# Stepwise edits to a minibinder against an Omnitrophota four helix bundle protein

The target is a four helix bundle protein from unclassified Candidatus Omnitrophota.

Target sequence: MDITKCKVNTALQLKQDHRFEVLDLWKKAIAYFNVISNVTQYFPEKNDSPLDQQVKESALSIPNNIARGTKSYSKEELNDSLDHAVESVASTISTLNIAREYNYLRGDLFDEVYREGKLLAKRIEIFKEQSNLNLN

Starting binder: SHLTLGELADRADRLRERFQKIQKKHRKAARKLRKGEDVEEARKELKEVKKAFKERRKEIDELVKDQQEQFEREEEEQ

Structure prediction before any mutation:
Amino acid sequence: MDITKCKVNTALQLKQDHRFEVLDLWKKAIAYFNVISNVTQYFPEKNDSPLDQQVKESALSIPNNIARGTKSYSKEELNDSLDHAVESVASTISTLNIAREYNYLRGDLFDEVYREGKLLAKRIEIFKEQSNLNLN
Amino acid sequence: SHLTLGELADRADRLRERFQKIQKKHRKAARKLRKGEDVEEARKELKEVKKAFKERRKEIDELVKDQQEQFEREEEEQ
């Protein structure tokens, strides 16, 4: 595509940048889910409520809610989707802490996935704030 | 024809709803066993619940694979 045609429509360029940012954010959330899936695959299946299923569910909700944001038609719908994604990070960390307390997860591994989850939540919040400024 | 990321998110929501239903059945059957109520039926229900969790694990793996493939297609289409 000719570069000069892209210069004619500044609004189109801003929308393309937003879409790229949300896809990048989704990619990071999927990577986090894959890390969670890897650390939980060795959890014991002894208990009445499988923690591996629970933590994988909350971790999967992170990229799911980001992807839902790609269909948003309003600032409120986008913010709601991203807020649910952040809540899902918190749920994932909470479930992992339970697994750590049961000795299903080493403390150093918990610290690593905790740090990665916090960074992901911060990226989601920064994207939300930037998107709100640009949608005005 | 393949699903968009948003349509795959809808599929993920349905798996979450199934998870919540399976958890509810699990808690109910576990309570019956603790109280000694309908013990044989409760044991049958727990066996079905364990099978449902295993099947759901496979469905999650498929969903993640489909999401990764769709993500890669959309990157190439940019």

All structures and binding outcomes here are computed predictions, not experimental measurements.

## Step 1: F53Y, R56N, F71W

Compared with the starting design, the binder carrying F53Y, R56N and F71W shows about the same predicted affinity. All three edits lie in its second helix. Neither design settles into a reliable position on the target, so their contacts cannot be compared. The start remains the running best.

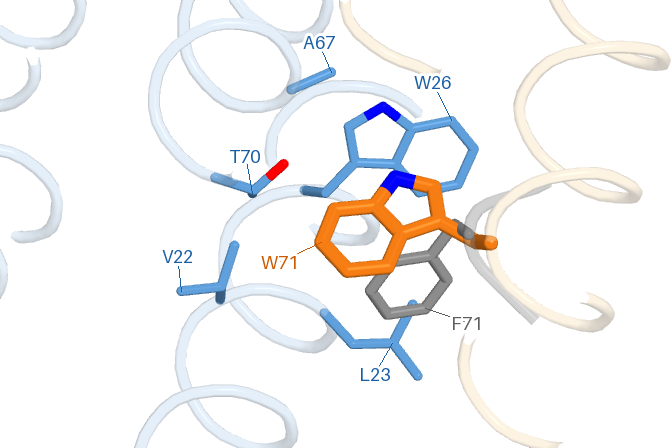
F71W near target Leu23, Trp26 and Ala67, with the old binder laid onto the new pose (old side chain gray, new orange, target residues blue). The close-ups each come from a single predicted structure, whose polar contacts are dashed; the text goes by what most predictions agree on, which may be fewer bonds.

## Step 2: F19P, Q23R

The F19P, Q23R variant is predicted to bind less tightly than the running best. Its placement is still uncertain, so contacts offer no explanation. Proline lacks a backbone amide hydrogen and may disrupt the binder's first helix, where both edits sit. Neither is kept.

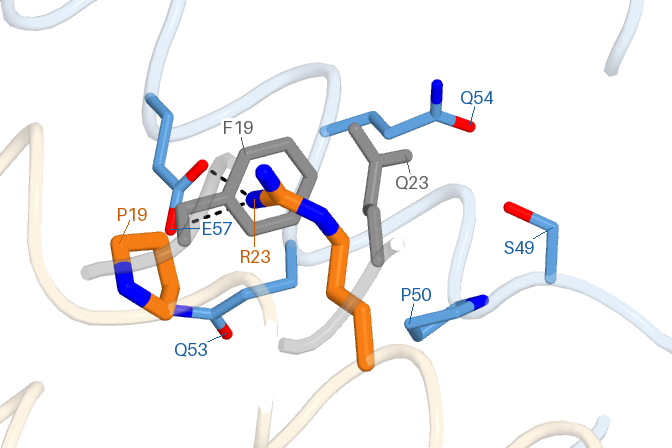
F19P and Q23R beside target Pro50, Gln53, Gln54 and Glu57.

## Step 3: I60F, E75M

With I60F and E75M, the binder is predicted to grip the target far better, and it now adopts a defined pose. On its second helix, Phe60 packs against target Phe33, Lys56, Glu57 and Leu60, while Met75 meets target Leu23. The ring plausibly suits this mix of hydrophobic groups and the carbon stems of charged side chains, and methionine is a natural neighbour for leucine. Their contributions cannot be separated, and both enter the running best.

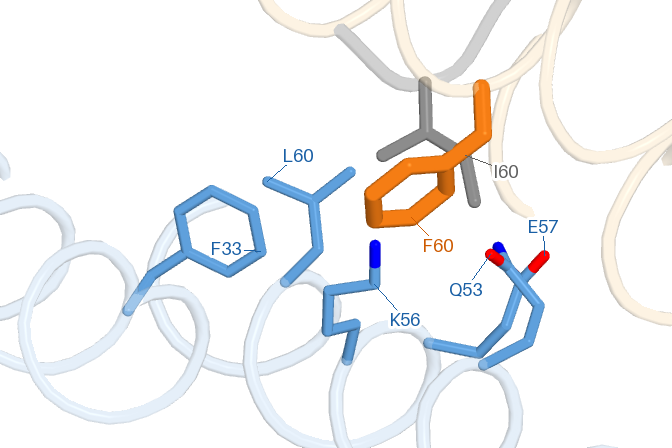
I60F among target Phe33, Lys56, Glu57 and Leu60.

## Step 4: R56E, F60Y, Q68T

The computed affinity of the R56E, F60Y, Q68T variant comes out far behind the running best, and the pose becomes uncertain. Binder Arg56 had no stable contact, and Gln68 only grazed target Ile30 and Asn34. Suspicion therefore falls on the binder's Tyr60, whose hydroxyl may be costly to bury, although its Glu56 could also repel target Glu57. The edits are dropped.

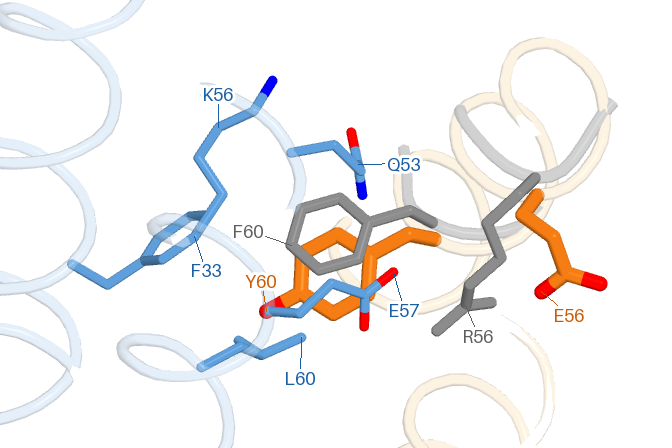
F60Y and R56E, laid onto the earlier pose, near target Phe33, Lys56 and Glu57.

## Step 5: D10Q, F60D, Q78M

For D10Q, F60D and Q78M, the predicted consequence is a large loss of binding, with no dependable pose. Binder Asp60 puts a charge where the ring met target Phe33 and Leu60, and Gln10 cannot keep the salt bridges to target Arg68 and Lys71. Either could be damaging, whereas the binder's terminal Gln78 was only marginally engaged. None is retained.

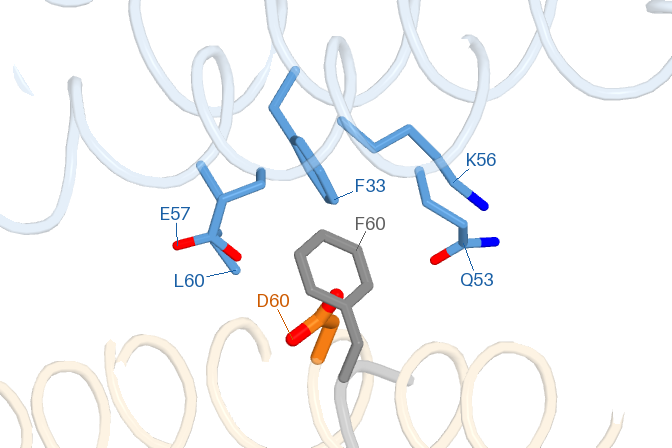
F60D with target Phe33, Lys56, Glu57 and Leu60.

## Step 6: A9L, F53Y, V64E

Modelled with the target, the A9L, F53Y, V64E variant is seemingly a weaker binder and is set aside. Binder Leu9 extends its packing from target Asn64 to Ala67 and Arg68, while Tyr53 stays on target Pro50. Binder Glu64, however, brings a charge against target Phe33 and Leu60, probably a poor exchange for valine. Some packing appears elsewhere, but binder Leu5 leaves target Trp26 and binder Asp10 loses target Lys71.

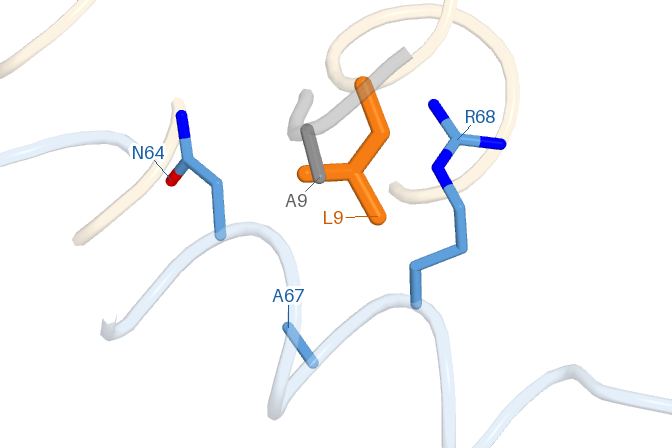
A9L beside target Asn64, Ala67 and Arg68.

## Step 7: L5D, F19L, Q78D

In comparison to the running best, the binder carrying L5D, F19L and Q78D shows a large loss of predicted affinity and cannot be placed reliably. Its Leu5 had rested on target Trp26, and its Phe19 had spanned target Pro50, Gln53, Gln54 and Glu57. Charging the first contact and shrinking the second are both plausible causes. The edits are discarded.

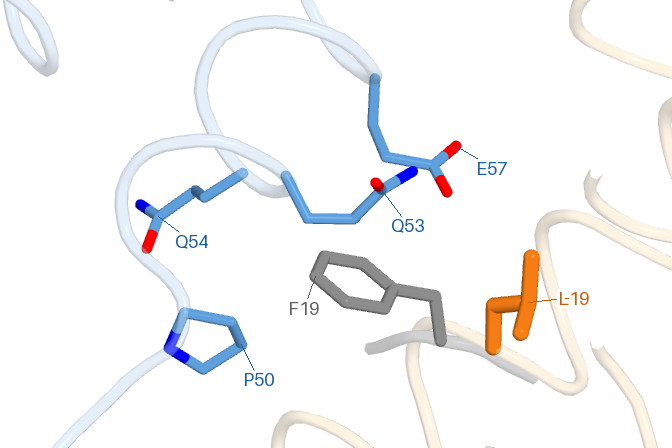
F19L, laid onto the earlier pose, near target Pro50, Gln53, Gln54 and Glu57.

## Step 8: L5K, F19L, L63V

The L5K, F19L, L63V variant is expected to bind far less tightly than the running best, which stands. The pose again becomes unresolved. Binder Leu63 only brushed target Leu60, making the other edits likelier causes. A charge of either sign may be unsuitable at binder position 5, but F19L accompanies both substitutions and could explain both results.

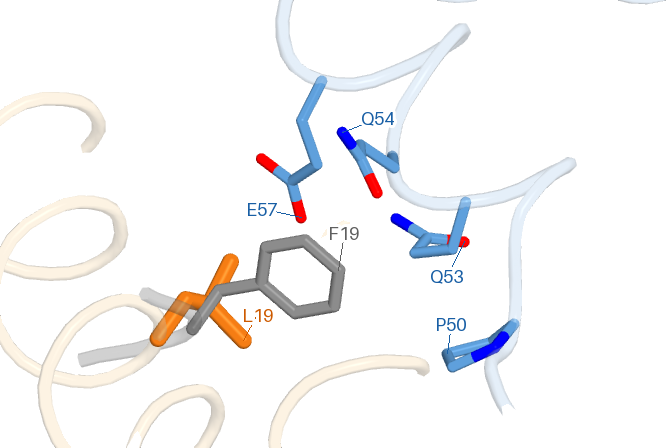
F19L superimposed on the earlier pose, facing target Pro50, Gln53, Gln54 and Glu57.

## Step 9: E7G, K50F, F60Y

With E7G, K50F and F60Y, the modelled binder grips the target far worse and has no settled position. Tyrosine again replaces its Phe60, but there are other suspects: glycine can destabilize the first helix, and removing binder Lys50 sacrifices a hydrogen bond to target Asn47. The running best is unchanged.

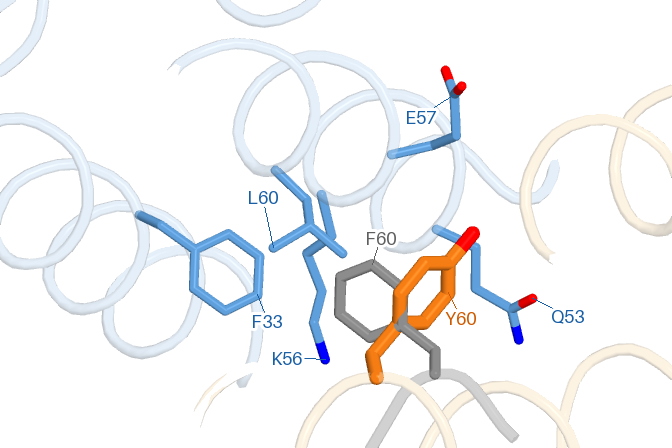
F60Y among target Phe33, Gln53, Lys56 and Leu60.

## Step 10: E7A, A12V, Q78D

Set against the running best, the predicted affinity of the E7A, A12V, Q78D variant falls far behind. Binder Val12 packs against target Leu60 and Asn64, Asp78 forms a salt bridge to target Arg19, and Ala7 gives up only a faint contact with target Lys71. These mostly added contacts do not explain the loss. The edits are not kept.

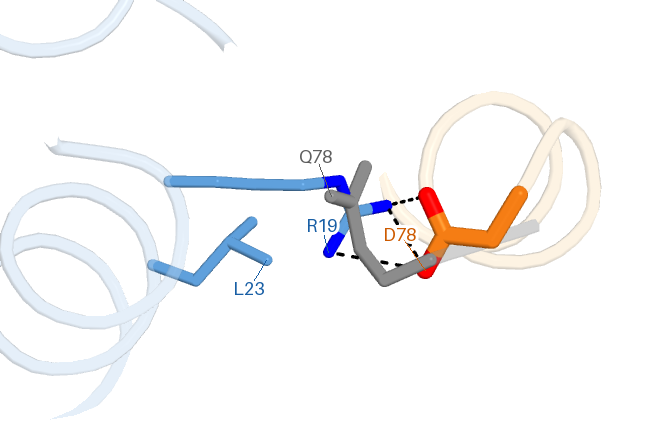
Q78D near target Arg19 and Leu23.

## Step 11: R16N, R56H, F71K

The computed effect of R16N, R56H and F71K on binding is a gain, and all three join the running best. Unlike the arginine it replaces, binder His56 packs against target Gln53 and Glu57, hydrogen bonding to the latter. Binder Lys71 keeps target Trp26 and Lys27 as neighbours and exchanges Leu23 for Ile30. The new contacts may outweigh the loss of a hydrogen bond from binder position 16 to target Ser61 and a salt bridge from binder Asp10 to target Arg68, but no single edit can be credited.

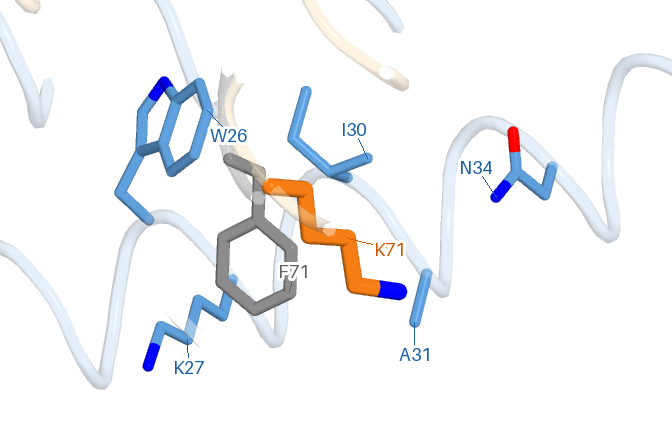
F71K near target Trp26, Lys27 and Ile30, with the old binder laid onto the new pose.

## Step 12: D10V, N16L, Q23L

In the modelled complex, the D10V, N16L, Q23L variant appears a much weaker binder and is dropped. Its Leu16 packs against target Glu57 and its Leu23 against target Pro50 and Gln54, but Val10 forfeits the salt bridge to target Lys71. Hydrophobic packing is probably a poor substitute for polar partners along this largely polar surface.

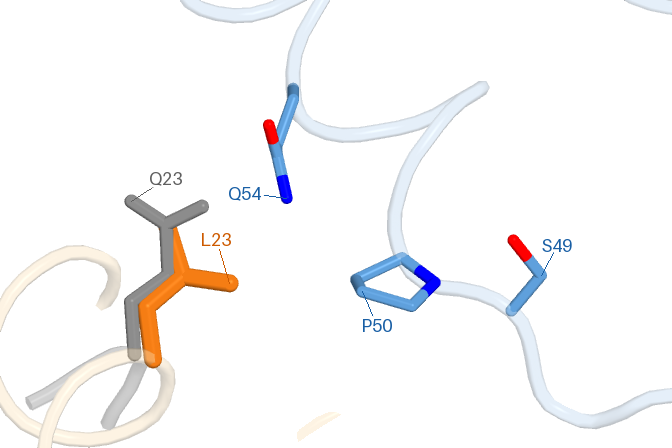
Q23L beside target Ser49, Pro50 and Gln54.

## Step 13: A9Y, D13E, F53L

Relative to the running best, the binder carrying A9Y, D13E and F53L loses predicted affinity. Its Tyr9 lies against target Asn64 and Arg68, and Leu53 retains target Pro50. However, binder Asp13 had hydrogen bonded to that Asn64 and formed a salt bridge with that Arg68, and the longer glutamate does neither. Preserving charge seems insufficient when the geometry changes. The edits are discarded.

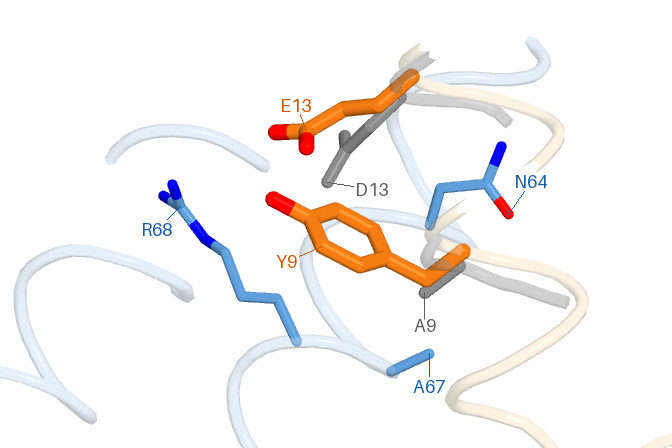
A9Y and D13E with target Asn64, Ala67 and Arg68.

## Step 14: N16H, L63R, E74V

The N16H, L63R, E74V variant is predicted to bind much less tightly than the running best and is not retained. Binder His16 gains a hydrogen bond to target Glu57, but Arg63 no longer engages target Leu60, and Val74 loses target Leu23. The lost packing may outweigh the new bond.

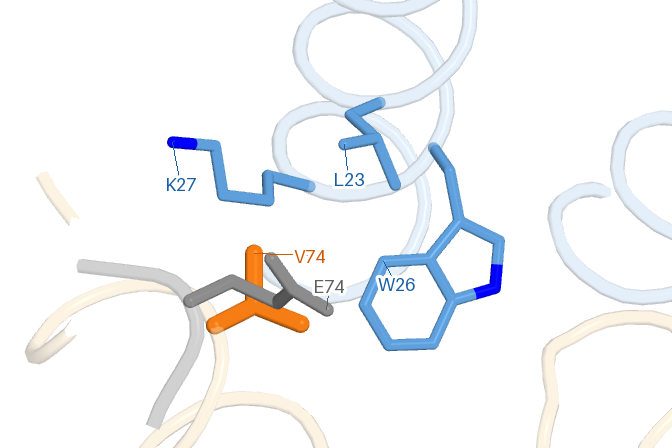
E74V near target Leu23, Trp26 and Lys27.

## Step 15: F19R, R57Y, K71L

With F19R, R57Y and K71L, the binder is expected to grip far worse, and its placement becomes unreliable. The edits remove the ring lying across target Gln53, Gln54 and Glu57, the salt bridge to target Asp52, and the lysine resting on target Trp26, Lys27 and Ile30. Any of these could contribute. The running best stands.

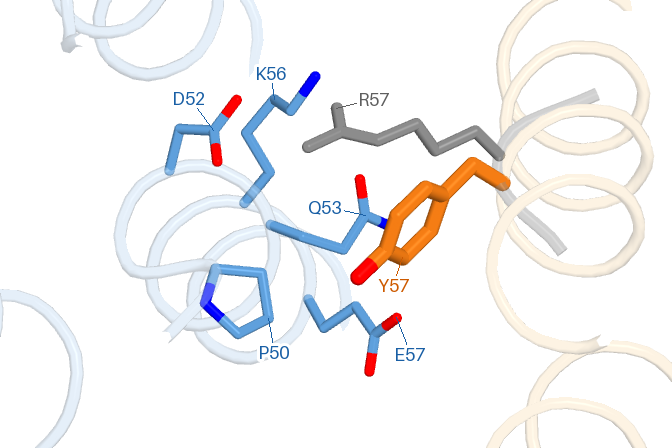
R57Y beside target Asp52, Gln53 and Lys56.

## Step 16: F53Y, L63F, V64I

The modelled affinity of the F53Y, L63F, V64I variant trails the running best by a wide margin. Binder Tyr53 keeps target Pro50, while target Leu60 loses contact with binder position 63 and meets Ile64 instead. Packing elsewhere is both gained and lost, so the contacts do not clearly explain so large a drop. The edits are set aside.

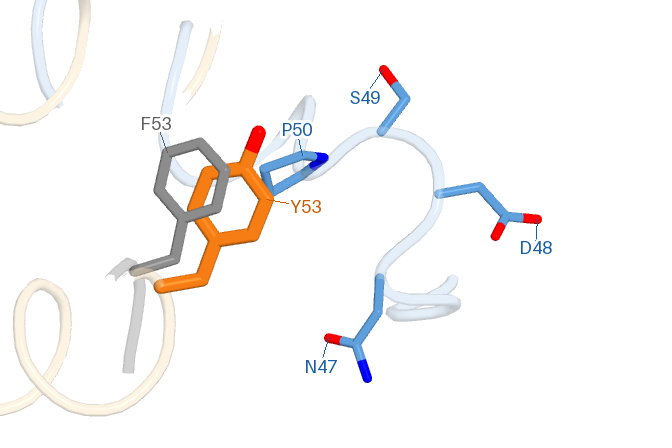
F53Y beside target Asn47, Asp48, Ser49 and Pro50.

## Step 17: L8A, F19L, Q67Y

Together, L8A, F19L and Q67Y bring a large predicted loss of binding and are dropped. As in every variant containing F19L, no trustworthy pose emerges. Tyrosine may also be too bulky where binder Gln67 met target Trp26 and Ile30. Binder Leu8 had no persistent target contact, though it might support the binder's own fold.

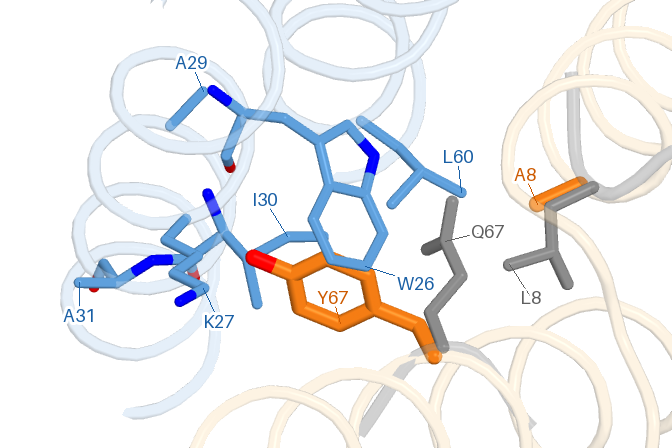
Q67Y and L8A, laid onto the earlier pose, with target Trp26, Ile30 and Leu60.

## Step 18: F19H, Q67L

Modelled in complex, the F19H, Q67L variant is seemingly a weaker binder, so neither edit is kept. Its His19 holds target Gln53 and Glu57 but loses Gln54, while Leu67 moves from target Trp26 and Ile30 to Leu60. The pose survives, suggesting that a flat histidine ring partly stands in for phenylalanine, although the accompanying edits differ between variants.

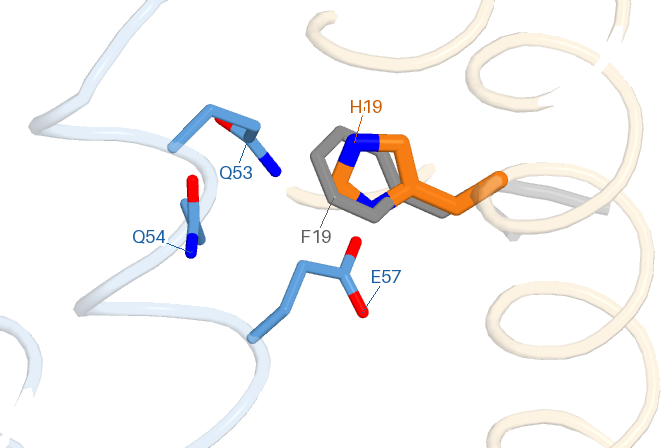
F19H facing target Gln53, Gln54 and Glu57.

## Step 19: A12F, Q70F, E77A

In comparison to the running best, the binder carrying A12F, Q70F and E77A shows a gain in predicted affinity, and all three edits are kept. Binder Phe12 reaches target Leu60 and Ser61 as well as Asn64, and Phe70 adds target Leu23 to its contact with Trp26. Binder position 77 remains unengaged. Target Leu60 also exchanges binder Leu63 for Gln67. Fuller coverage of hydrophobic surface is a plausible explanation, though neither ring is tested alone.

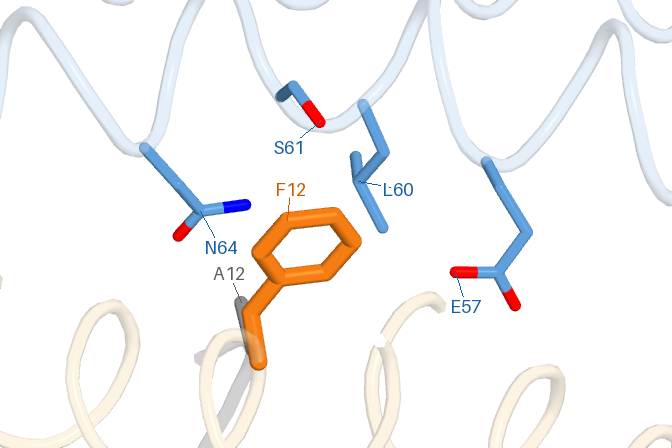
A12F among target Glu57, Leu60, Ser61 and Asn64.

## The final design and what the target favors

The best design comes from step 19 and carries A12F, R16N, R56H, I60F, Q70F, F71K, E75M and E77A. It is predicted to bind far better than the start, through a confidently modelled interface.

Final binder: SHLTLGELADRFDRLNERFQKIQKKHRKAARKLRKGEDVEEARKELKEVKKAFKEHRKEFDELVKDQQEFKEREMEAQ

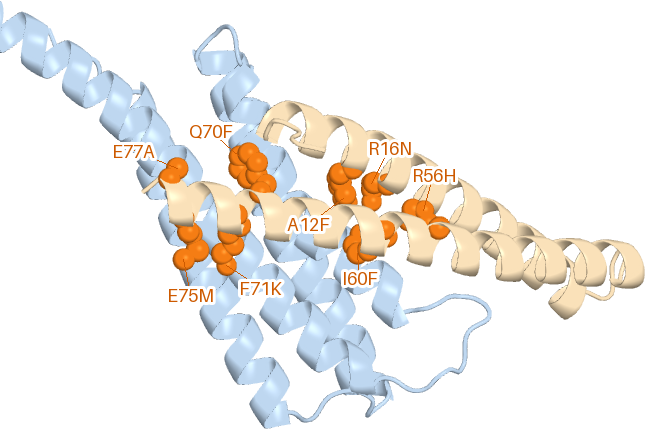
The whole final complex, with the target pale blue, the binder pale orange and side chains that differ from the start as orange spheres.

The predictions favor a hydrophobic core rich in phenylalanine. Binder Phe60 and Val64 cover target Phe33, and binder Phe12 and Gln67 join Phe60 around target Leu60. Binder Leu5, Phe70, Lys71 and Glu74 cover the patch formed by target Leu23 and Trp26, where binder Met75 no longer makes a steady contact. Further along, binder Phe19 lies across target Gln53, Gln54 and Glu57, and binder Phe53 meets target Pro50.

Around this core, they favor matched polar partners: binder Asp10 and Asp13 for target Lys71 and Arg68, binder Arg57 for target Asp52, and hydrogen-bonding side chains at binder positions 16 and 56 for target Glu57 and at 23 for target Gln54.

They disfavor variants that replace binder Phe19 or Phe60, even conservatively, put charge at positions 5 or 64, strip the polar residues from the first helix, or introduce proline or glycine into it. Every variant replacing binder Leu63 also fares poorly. Because the edits always come in groups, these preferences are inferences, best supported at binder positions 19 and 60, where the predictions repeatedly favor phenylalanine.